# Mutating a minibinder against an Actinomycetes heme-degrading domain-containing protein

Target sequence: MSDEDLPDFDRFDHDDAWRVGSALVEHCRAERLPVVIDITLGEQRVFHAALPGATADNDVWAERKAAVVRRFDRSSAAVAEHYGVDDRPEFYEVFALPRARFAVGEGAVPIRVRGAQVGVLAISGLETGGDHDLAVLGLRLPHGAGTDRA

Starting minibinder: SREETRESFLELFREIFEIYEAAGGLLSYQQIVQIIHKRGLDPVIALFAEEFAESGRDALLEKLERYFR

This is the structural model for those sequences.
């Protein structure tokens, strides 16, 4: 899983976060996906939804995966792939990452505006690859594209 | 030279402000530091390191507006 499919936005503010989050909720409800969807911009949680079947543990995993995105400036999937981590405690020791705050695993992606990471979209609740693919889908859904109304 | 460093500093602050506006006014200190680091302007970071550490996002933006007048 690579970051090549992640968009680079000209703008991404509160209204964009709501549109992305809401579209993901509608998609995930239609598919009955038991996920947490979390969007932060800067230090603000600007969208959060927990769908039926998701738990408080999914909230914690979403936060820990997002921390990896903030630290490494790439998706948590790309970090996992690059460092070859399959539950390797050495990774956390080498980078001094407390496990209570960081988890290497796919499902969190950077939100980029003009090349800069300004936020994170994190998803938790699906099996291998599912969270990442859903996050990528969410950022690629129609989002102010081709409309002057945005 | 100091003039070249000053001009690079002003261009960086303009860029940060434009990104800040495009992101709904929500850049964090860590995100600003990452932008500066990726641009390779570590001497600029050092010049304002204490101020970044003390002031937070709002004070950085006030400083940026002052420098861009």
């Amino acid at each position: 899983m690579s970051d090549e499919d992640l968009p680079d936005f000209d703008r991404f503010d509160h209204d964009d976060a709501w549109r992305v989050g809401s579209a993901l909720v509608e998609h995930c409800r239609a598919e009955r996906l038991p996920v947490v969807i979390d969007i932060t911009l800067g230090e603000q949680r600007v969208f959060h939804a927990a769908l039926p079947g998701a738990t408080a543990d999914n909230d914690v995993w979403a936060e820990r995966k997002a921390a990896v995105v903030r630290r490494f400036d790439r998706s948590s999937a790309a970090v996992a792939e690059h460092y070859g981590v399959d539950d390797r405690p050495e990774f956390y020791e080498v980078f001094a990452l407390p496990r209570a705050r960081f988890a290497v695993g796919e499902g969190a992606v950077p939100i980029r505006v003009r090349g800069a990471q300004v936020g994170v979209l994190a998803i938790s609740g699906l099996e291998t690859g599912g969270d990442h693919d859903l996050a990528v889908l969410g950022l690629r859904l129609p989002h102010g594209a081709g409309t002057d109304r945005a | 030279s100091r003039e070249e460093t000053r001009e690079s500093f002003l261009e960086l602050f303009r860029e940060i402000f434009e990104i800040y506006e495009a992101a709904g006014g929500l850049l964090s200190y860590q995100q600003i530091v990452q932008i500066i680091h990726k641009r390779g302007l570590d001497p600029v970071i050092a010049l304002f390191a204490e101020e970044f550490a003390e002031s937070g996002r709002d004070a950085l933006l006030e400083k940026l507006e002052r420098y861009f007048r």

All structures and effects on binding described here are computed estimates, and none has been tested in the laboratory.

## 1. A22I, Q34R, K38R, R57I

The candidate carrying A22I, Q34R, K38R and R57I scores below the starting design, which remains the incumbent. Originally, binder A22 rests against target R11 and shares a backbone hydrogen bond with target F12. On helix 2, Q34 bonds to the backbone of target R70, and K38 forms a salt bridge with target D73. Larger side chains may crowd these sites, but the candidate has no reliable bound model to confirm this.

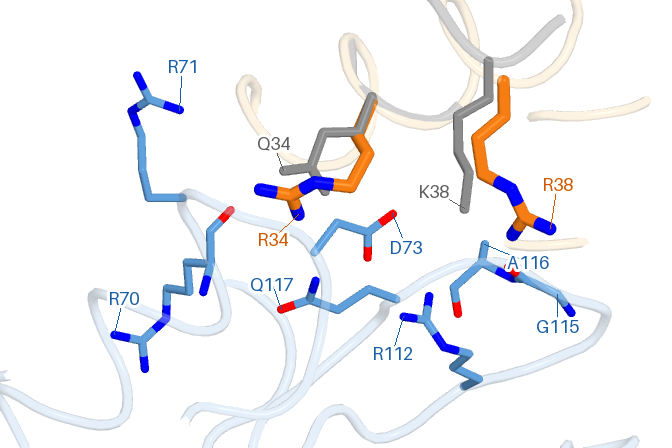
K38R and Q34R overlaid on the incumbent's pose, with old side chains gray, new ones orange, and target residues, including R70, D73 and R112, blue. Dashes in these pictures mark polar contacts in a single prediction; the description keeps to bonds found in a majority of the models.

## 2. A22L, A23G, L26S, Q31A

Together, A22L, A23G, L26S and Q31A are predicted to be deleterious. The incumbent's loop residue L26 lies against target H14, L41 and Q44, while its A23 and Q31 both meet target V118. Trimming these side chains plausibly removes useful packing, although the candidate's placement is uncertain.

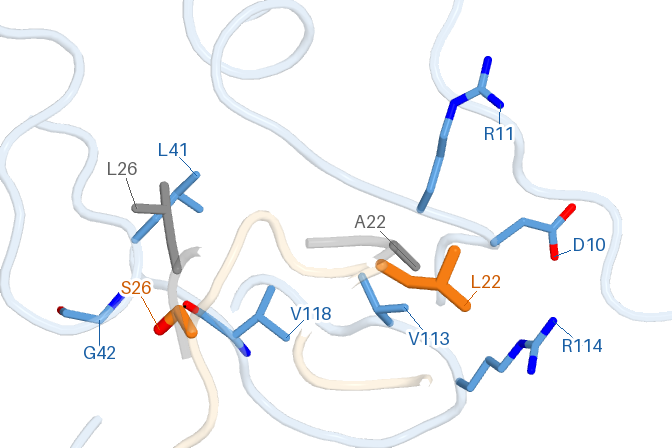
L26S and A22L near target R11, L41 and G42.

## 3. A23L, L27A, Q30N, I35L

With A23L, L27A, Q30N and I35L, the design scores below the incumbent. Binder A23 and L27 normally cover target V118, and binder I35 meets target A116 on the same strand. Their replacements are still nonpolar, yet no convincing complex emerges, so shape may matter here. Shortening binder Q30 could also cost its bond to the target R70 backbone.

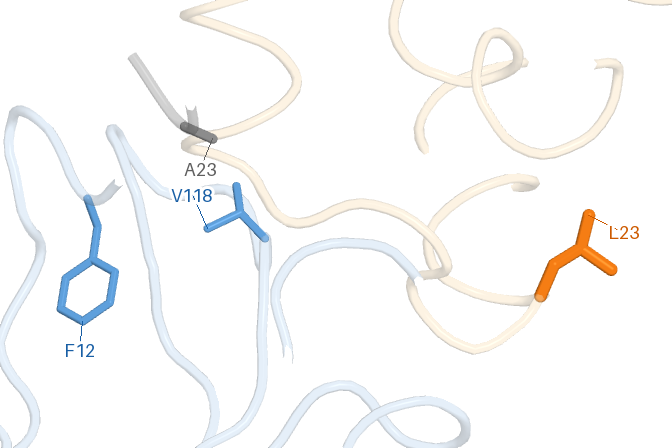
A23L superimposed on the incumbent's pose beside target F12 and V118.

## 4. I19V, A49L, R57N, L61Q

The combination I19V, A49L, R57N and L61Q is predicted to be deleterious. Of the replaced residues, only I19 has steady target contacts, with R114 and A116. Valine may fall short of them, or the other mutations may disturb the binder's own helices. The modeled placement is too doubtful to tell.

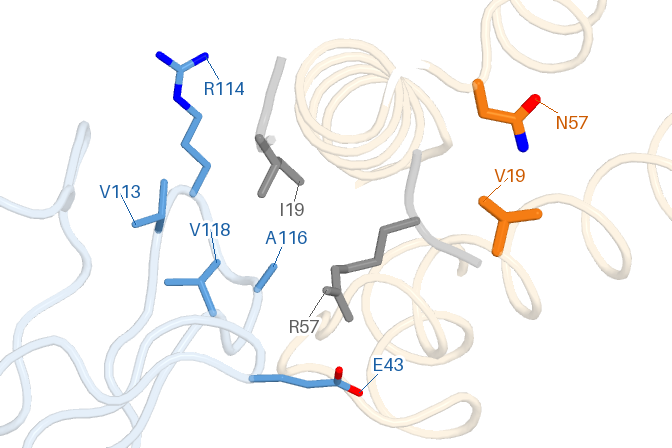
I19V and R57N in the incumbent's pose, with target E43, R114 and A116.

## 5. L26N, Q31N, D42E, R57L

Introducing L26N, Q31N, D42E and R57L yields a candidate that scores below the incumbent. Binder L26 had offered a nonpolar surface to target L41, and binder Q31 had bonded to the backbone of target V118. Either asparagine could alter that fit, but without a dependable complex the loss cannot be assigned to any one mutation.

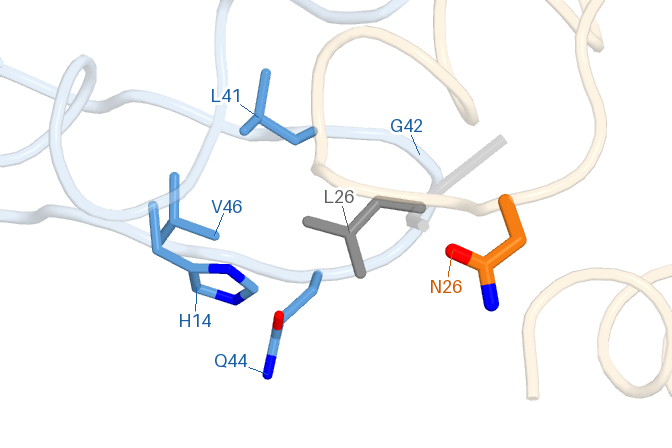
L26N overlaid on the incumbent's pose among target H14, L41 and Q44.

## 6. A22R, Q30W, R57H

A22R, Q30W and R57H are jointly predicted to be deleterious. Arginine brings positive charge to where binder A22 touches target R11, which may cause repulsion. Tryptophan replaces the flexible amide with which binder Q30 reaches the target R70 backbone. Both explanations are tentative because the candidate finds no clear docking position.

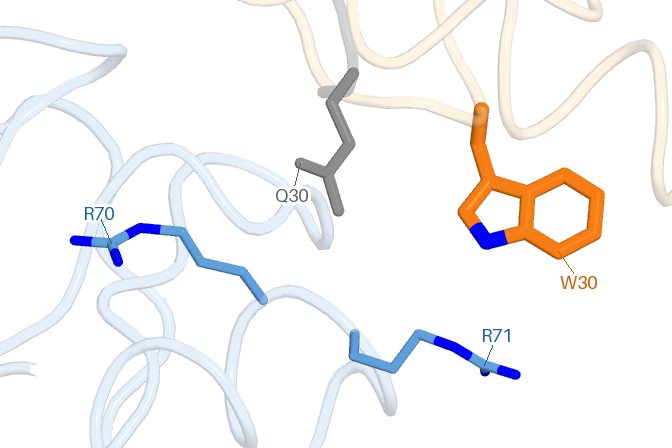
Q30W placed in the incumbent's pose near target R70 and R71.

## 7. A23S, L27E, Q30V, K38L

This candidate combines A23S, L27E, Q30V and K38L and scores below the incumbent. Its bound geometry is unresolved, but the old contacts suggest a mismatch in polarity. Serine and glutamate replace nonpolar groups against target V118, while valine and leucine cannot supply the side-chain bonds to target R70 and D73.

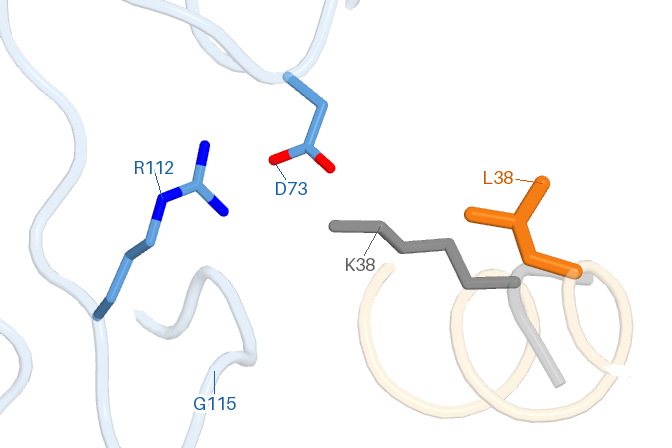
K38L mapped onto the incumbent's pose beside target D73 and R112.

## 8. A22Q, G24A, Q34L

The predicted effect of A22Q, G24A and Q34L is deleterious. Binder G24 only grazes target F12, D13 and H14, but glycine may help the chain turn out of helix 1. Glutamine adds bulk beside target R11, and leucine lacks the amide that bonded to target R70. No trustworthy pose is available to separate these possibilities.

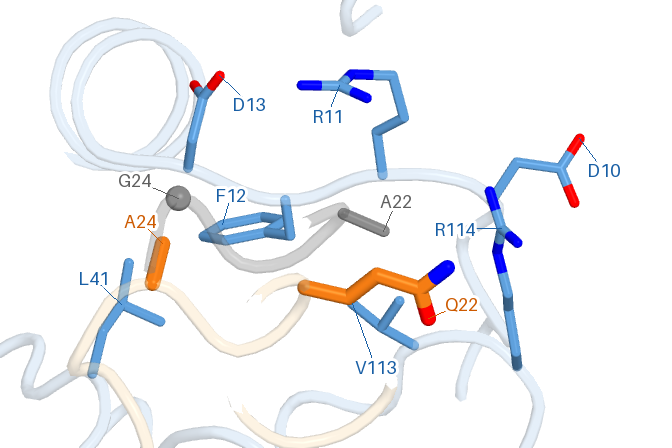
A22Q and G24A on the incumbent's pose, near target R11, F12 and D13.

## 9. A23I, G24R, R57N

A design bearing A23I, G24R and R57N scores below the incumbent. Binder A23 and G24 are small residues where helix 1 ends, near target V118 and F12 respectively. There may be little room for branched or long replacements, though their contacts cannot be modeled with confidence.

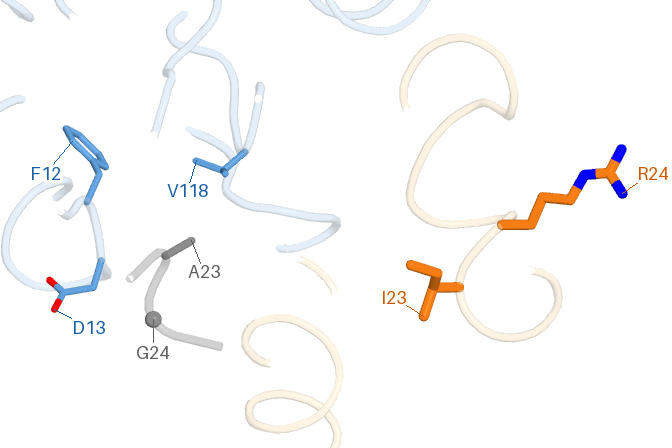
G24R and A23I superimposed on the incumbent's pose by target F12, D13 and V118.

## 10. I19V, A22G, L26N

Making I19V, A22G and L26N together is predicted to be deleterious. Each removes nonpolar surface from a contact: binder I19 with target R114 and A116, binder A22 with target R11, and binder L26 with target L41. Glycine may also loosen helix 1. The resulting binding mode is unclear.

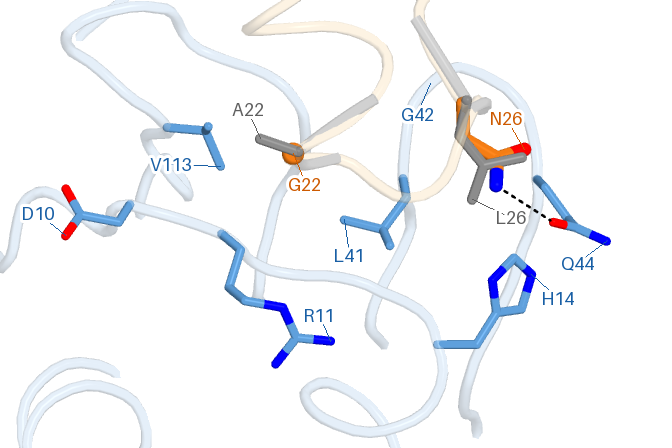
L26N and A22G with target R11, H14, L41 and Q44.

## 11. E21D, Q31N, L41Y, A46E

The candidate with E21D, Q31N, L41Y and A46E scores far above the incumbent and replaces it, carrying all four mutations forward. Binder N31 still touches target V118, but its hydrogen bond moves from that residue's backbone to the backbone of target Q117. Binder Q34 also gains a bond to target Q117, perhaps because its shorter neighbor leaves room.

Binder residue 21 only brushes target R11 before and after, and binder positions 41 and 46 make no steady contact. Q31N is thus the most visible change, but it is not isolated, and it also appeared in the lower-scoring candidate 5.

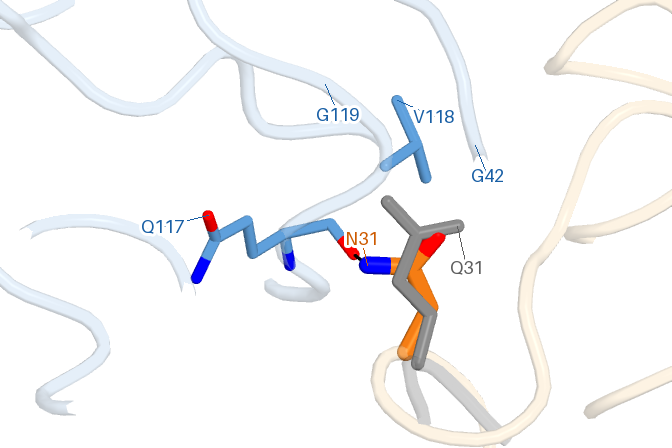
Q31N beside target Q117 and V118.

## 12. E18R, Q34R, K38F, R39M

E18R, Q34R, K38F and R39M are predicted to be strongly deleterious as a set. In the incumbent, salt bridges join binder E18 to target R114 and binder K38 to target D73. Reversing one charge and deleting the other would forfeit these pairings, and arginine may not reproduce the bonds from binder Q34 to target R70 and Q117. The candidate cannot be placed reliably.

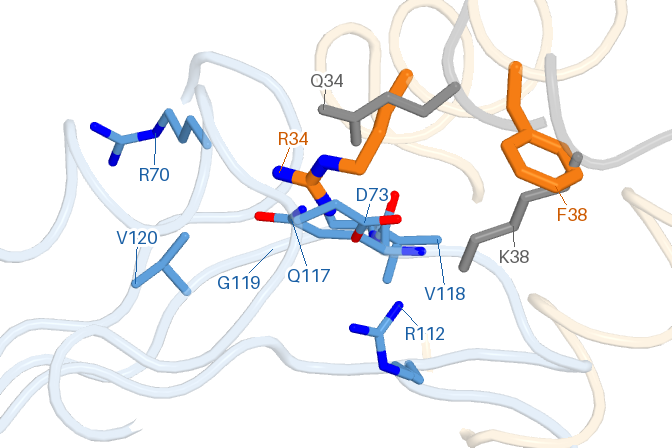
K38F and Q34R overlaid on the incumbent's pose near target R70, D73 and Q117.

## 13. S8E, N31Q, K38R

With S8E, N31Q and K38R, the candidate scores below the incumbent. The restored Q31 bonds to the target V118 backbone again, and binder Q34 loses its bond to target Q117. Binder R38 keeps lysine's contacts, and position 8 stays off the interface. This reversal supports the inference that asparagine suits position 31 better than glutamine, partly through its effect on a neighbor, though the other mutations may contribute.

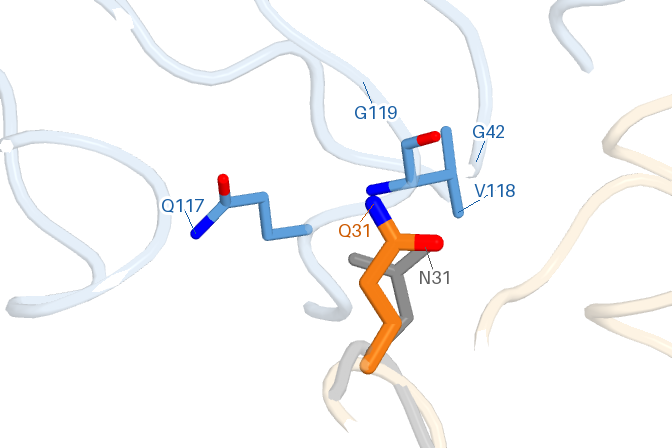
N31Q next to target Q117 and V118.

## 14. L26T, A53L, L64I

L26T, A53L and L64I are predicted to be beneficial, and all three enter the incumbent. Binder T26 still leans on target L41, but gives up leucine's contacts with target H14 and Q44 and the backbone bond to target G42. Binder positions 53 and 64 do not steadily engage the target. The contacts do not explain the gain, which might instead arise within the binder's loop or helices.

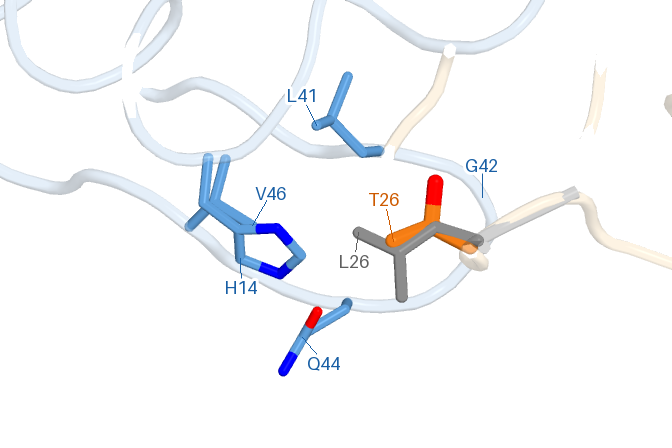
L26T among target H14, L41, G42 and Q44.

## 15. A23L, I35K, K38R

After A23L, I35K and K38R, the design scores far below the incumbent. Lysine puts a charge where binder I35 covered target A116, and burying an unpaired charge is usually costly. Leucine may also be too large for the alanine site against target V118. With no credible complex, neither cause is established.

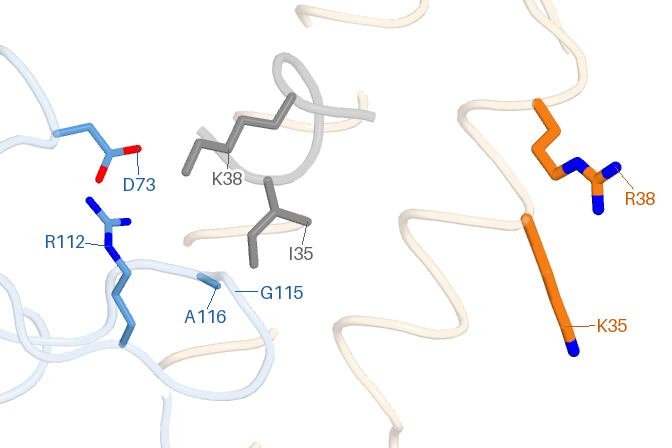
K38R and I35K in the incumbent's pose, with target D73, R112 and A116.

## 16. I19Y, Q30Y, K38N

The trio I19Y, Q30Y and K38N is predicted to be deleterious. Binder Y19 adds contact with target V113 and a bond to the target R114 backbone. Binder Y30 spreads onto target G42 and E43, trading its backbone partner from R70 to G42. Meanwhile, binder N38 reduces the salt bridge with target D73 to a hydrogen bond, and binder E18 loses its salt bridge with target R114. The added packing may not repay the lost charge pairing.

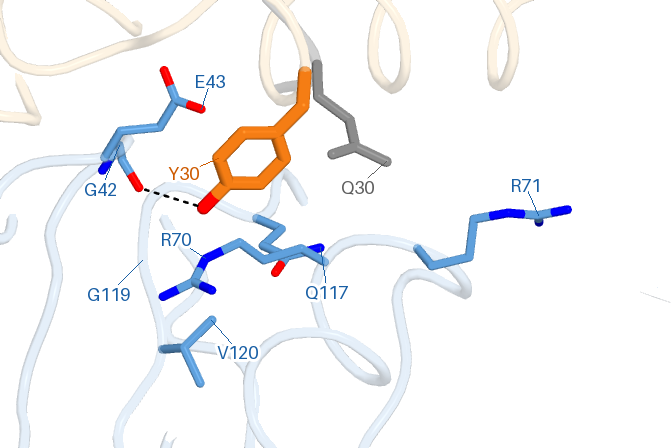
Q30Y near target G42, E43 and R70.

## 17. I19W, G24K, Q30E, N31T

A candidate containing I19W, G24K, Q30E and N31T scores far below the incumbent. Tryptophan may overfill the site by target R114 and A116, and lysine may strain the glycine turn. Glutamate cannot donate glutamine's hydrogen bond to the target R70 backbone, while threonine may miss asparagine's bond to target Q117. These are inferences from the incumbent, since the new pose is poorly defined.

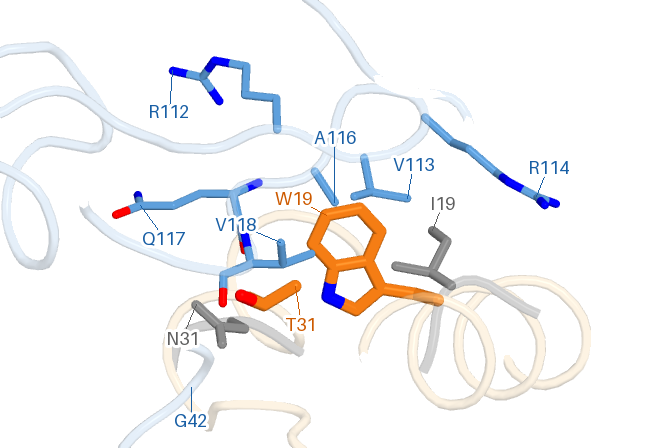
I19W and N31T mapped onto the incumbent's pose by target R114, A116 and Q117.

## 18. G24Y, Q30Y, Q34T, K38A

Combining G24Y, Q30Y, Q34T and K38A is predicted to be strongly deleterious. Binder Q30, Q34 and K38 form a polar stripe along helix 2 that engages target R70, Q117 and D73. Replacing the whole stripe, along with the loop glycine, probably dismantles that network, although modeling gives no firm arrangement to inspect.

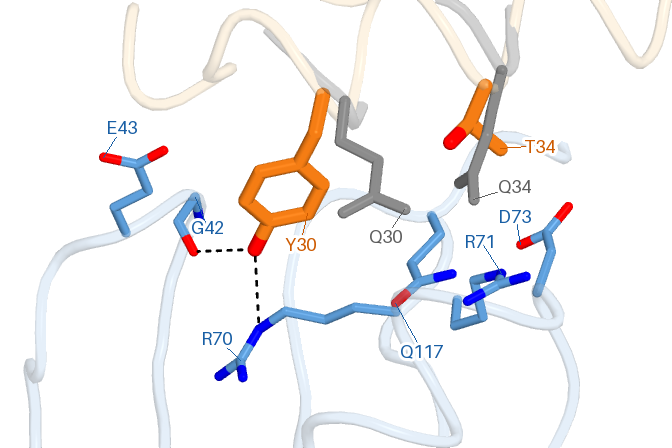
Q30Y and Q34T with target R70, D73 and Q117.

## 19. N31F, K38Q, I45L

With N31F, K38Q and I45L, the candidate scores above the incumbent and takes its place. Binder F31 gives up asparagine's hydrogen bond but lies against target G42, R70, Q117 and V118, while binder Q34 keeps its bond to target Q117. Fit, more than shortness, therefore seems to matter at position 31.

Binder Q38 hydrogen-bonds to target D73, losing the salt bridge but also removing a positive charge near target R112. Binder R39 gains a bond to the target R114 backbone, and binder L45 has no steady contact. The credit may be shared.

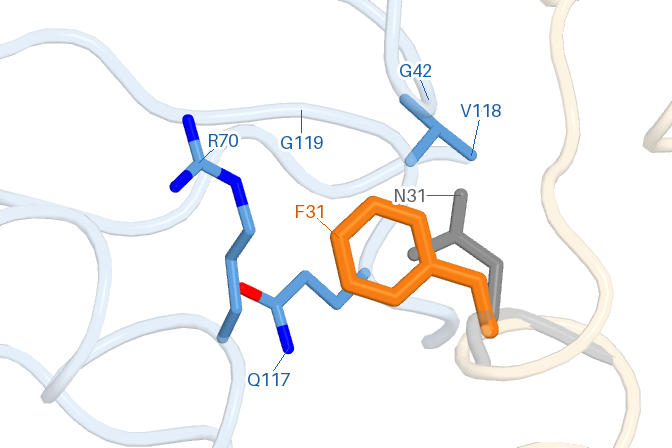
N31F among target G42, R70, Q117 and V118.

## What the predictions favor

Candidate 19 is the best design overall, scoring far above the start with a confidently modeled interface. It carries E21D, L26T, Q31F, K38Q, L41Y, I45L, A46E, A53L and L64I.

Final sequence: SREETRESFLELFREIFEIYDAAGGTLSYQFIVQIIHQRGYDPVLELFAEEFLESGRDALLEKIERYFR

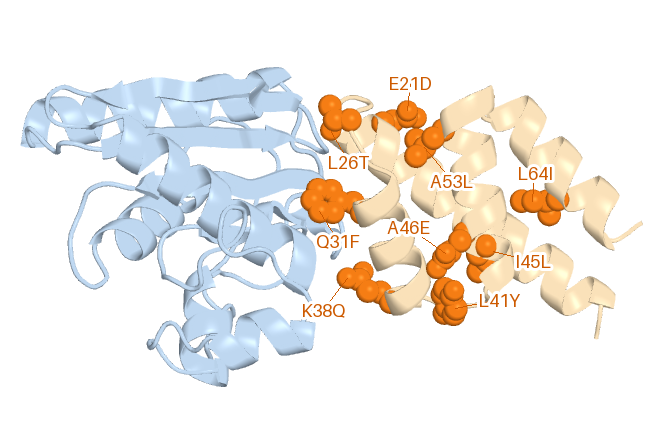
The final complex, with the target pale blue, the binder pale orange and side chains that differ from the start as orange spheres.

Because mutations came in groups, preferences at single positions are inferences. The predictions favor nonpolar coverage of the target strand from A116 to V118, supplied by binder I19, A23, L27 and I35, with an aromatic ring at 31. Asparagine is a workable polar alternative there. Small residues are favored at binder positions 22 to 24, where the backbone bonds to target F12. At binder position 26, threonine or leucine maintains contact with target L41.

Around this patch, the models favor an acid at binder position 18 for target R114, glutamines at 30 and 34 for the target R70 backbone, and arginine at 39 for the target R114 backbone. Position 38 suits a hydrogen-bond donor to target D73, which need not be charged.

The changes to avoid, by these predictions, are added bulk at binder positions 22 to 24, charge at 27 or 35, serine or asparagine at 26, resizing I19, and stripping the polar side chains from positions 30, 34 and 38.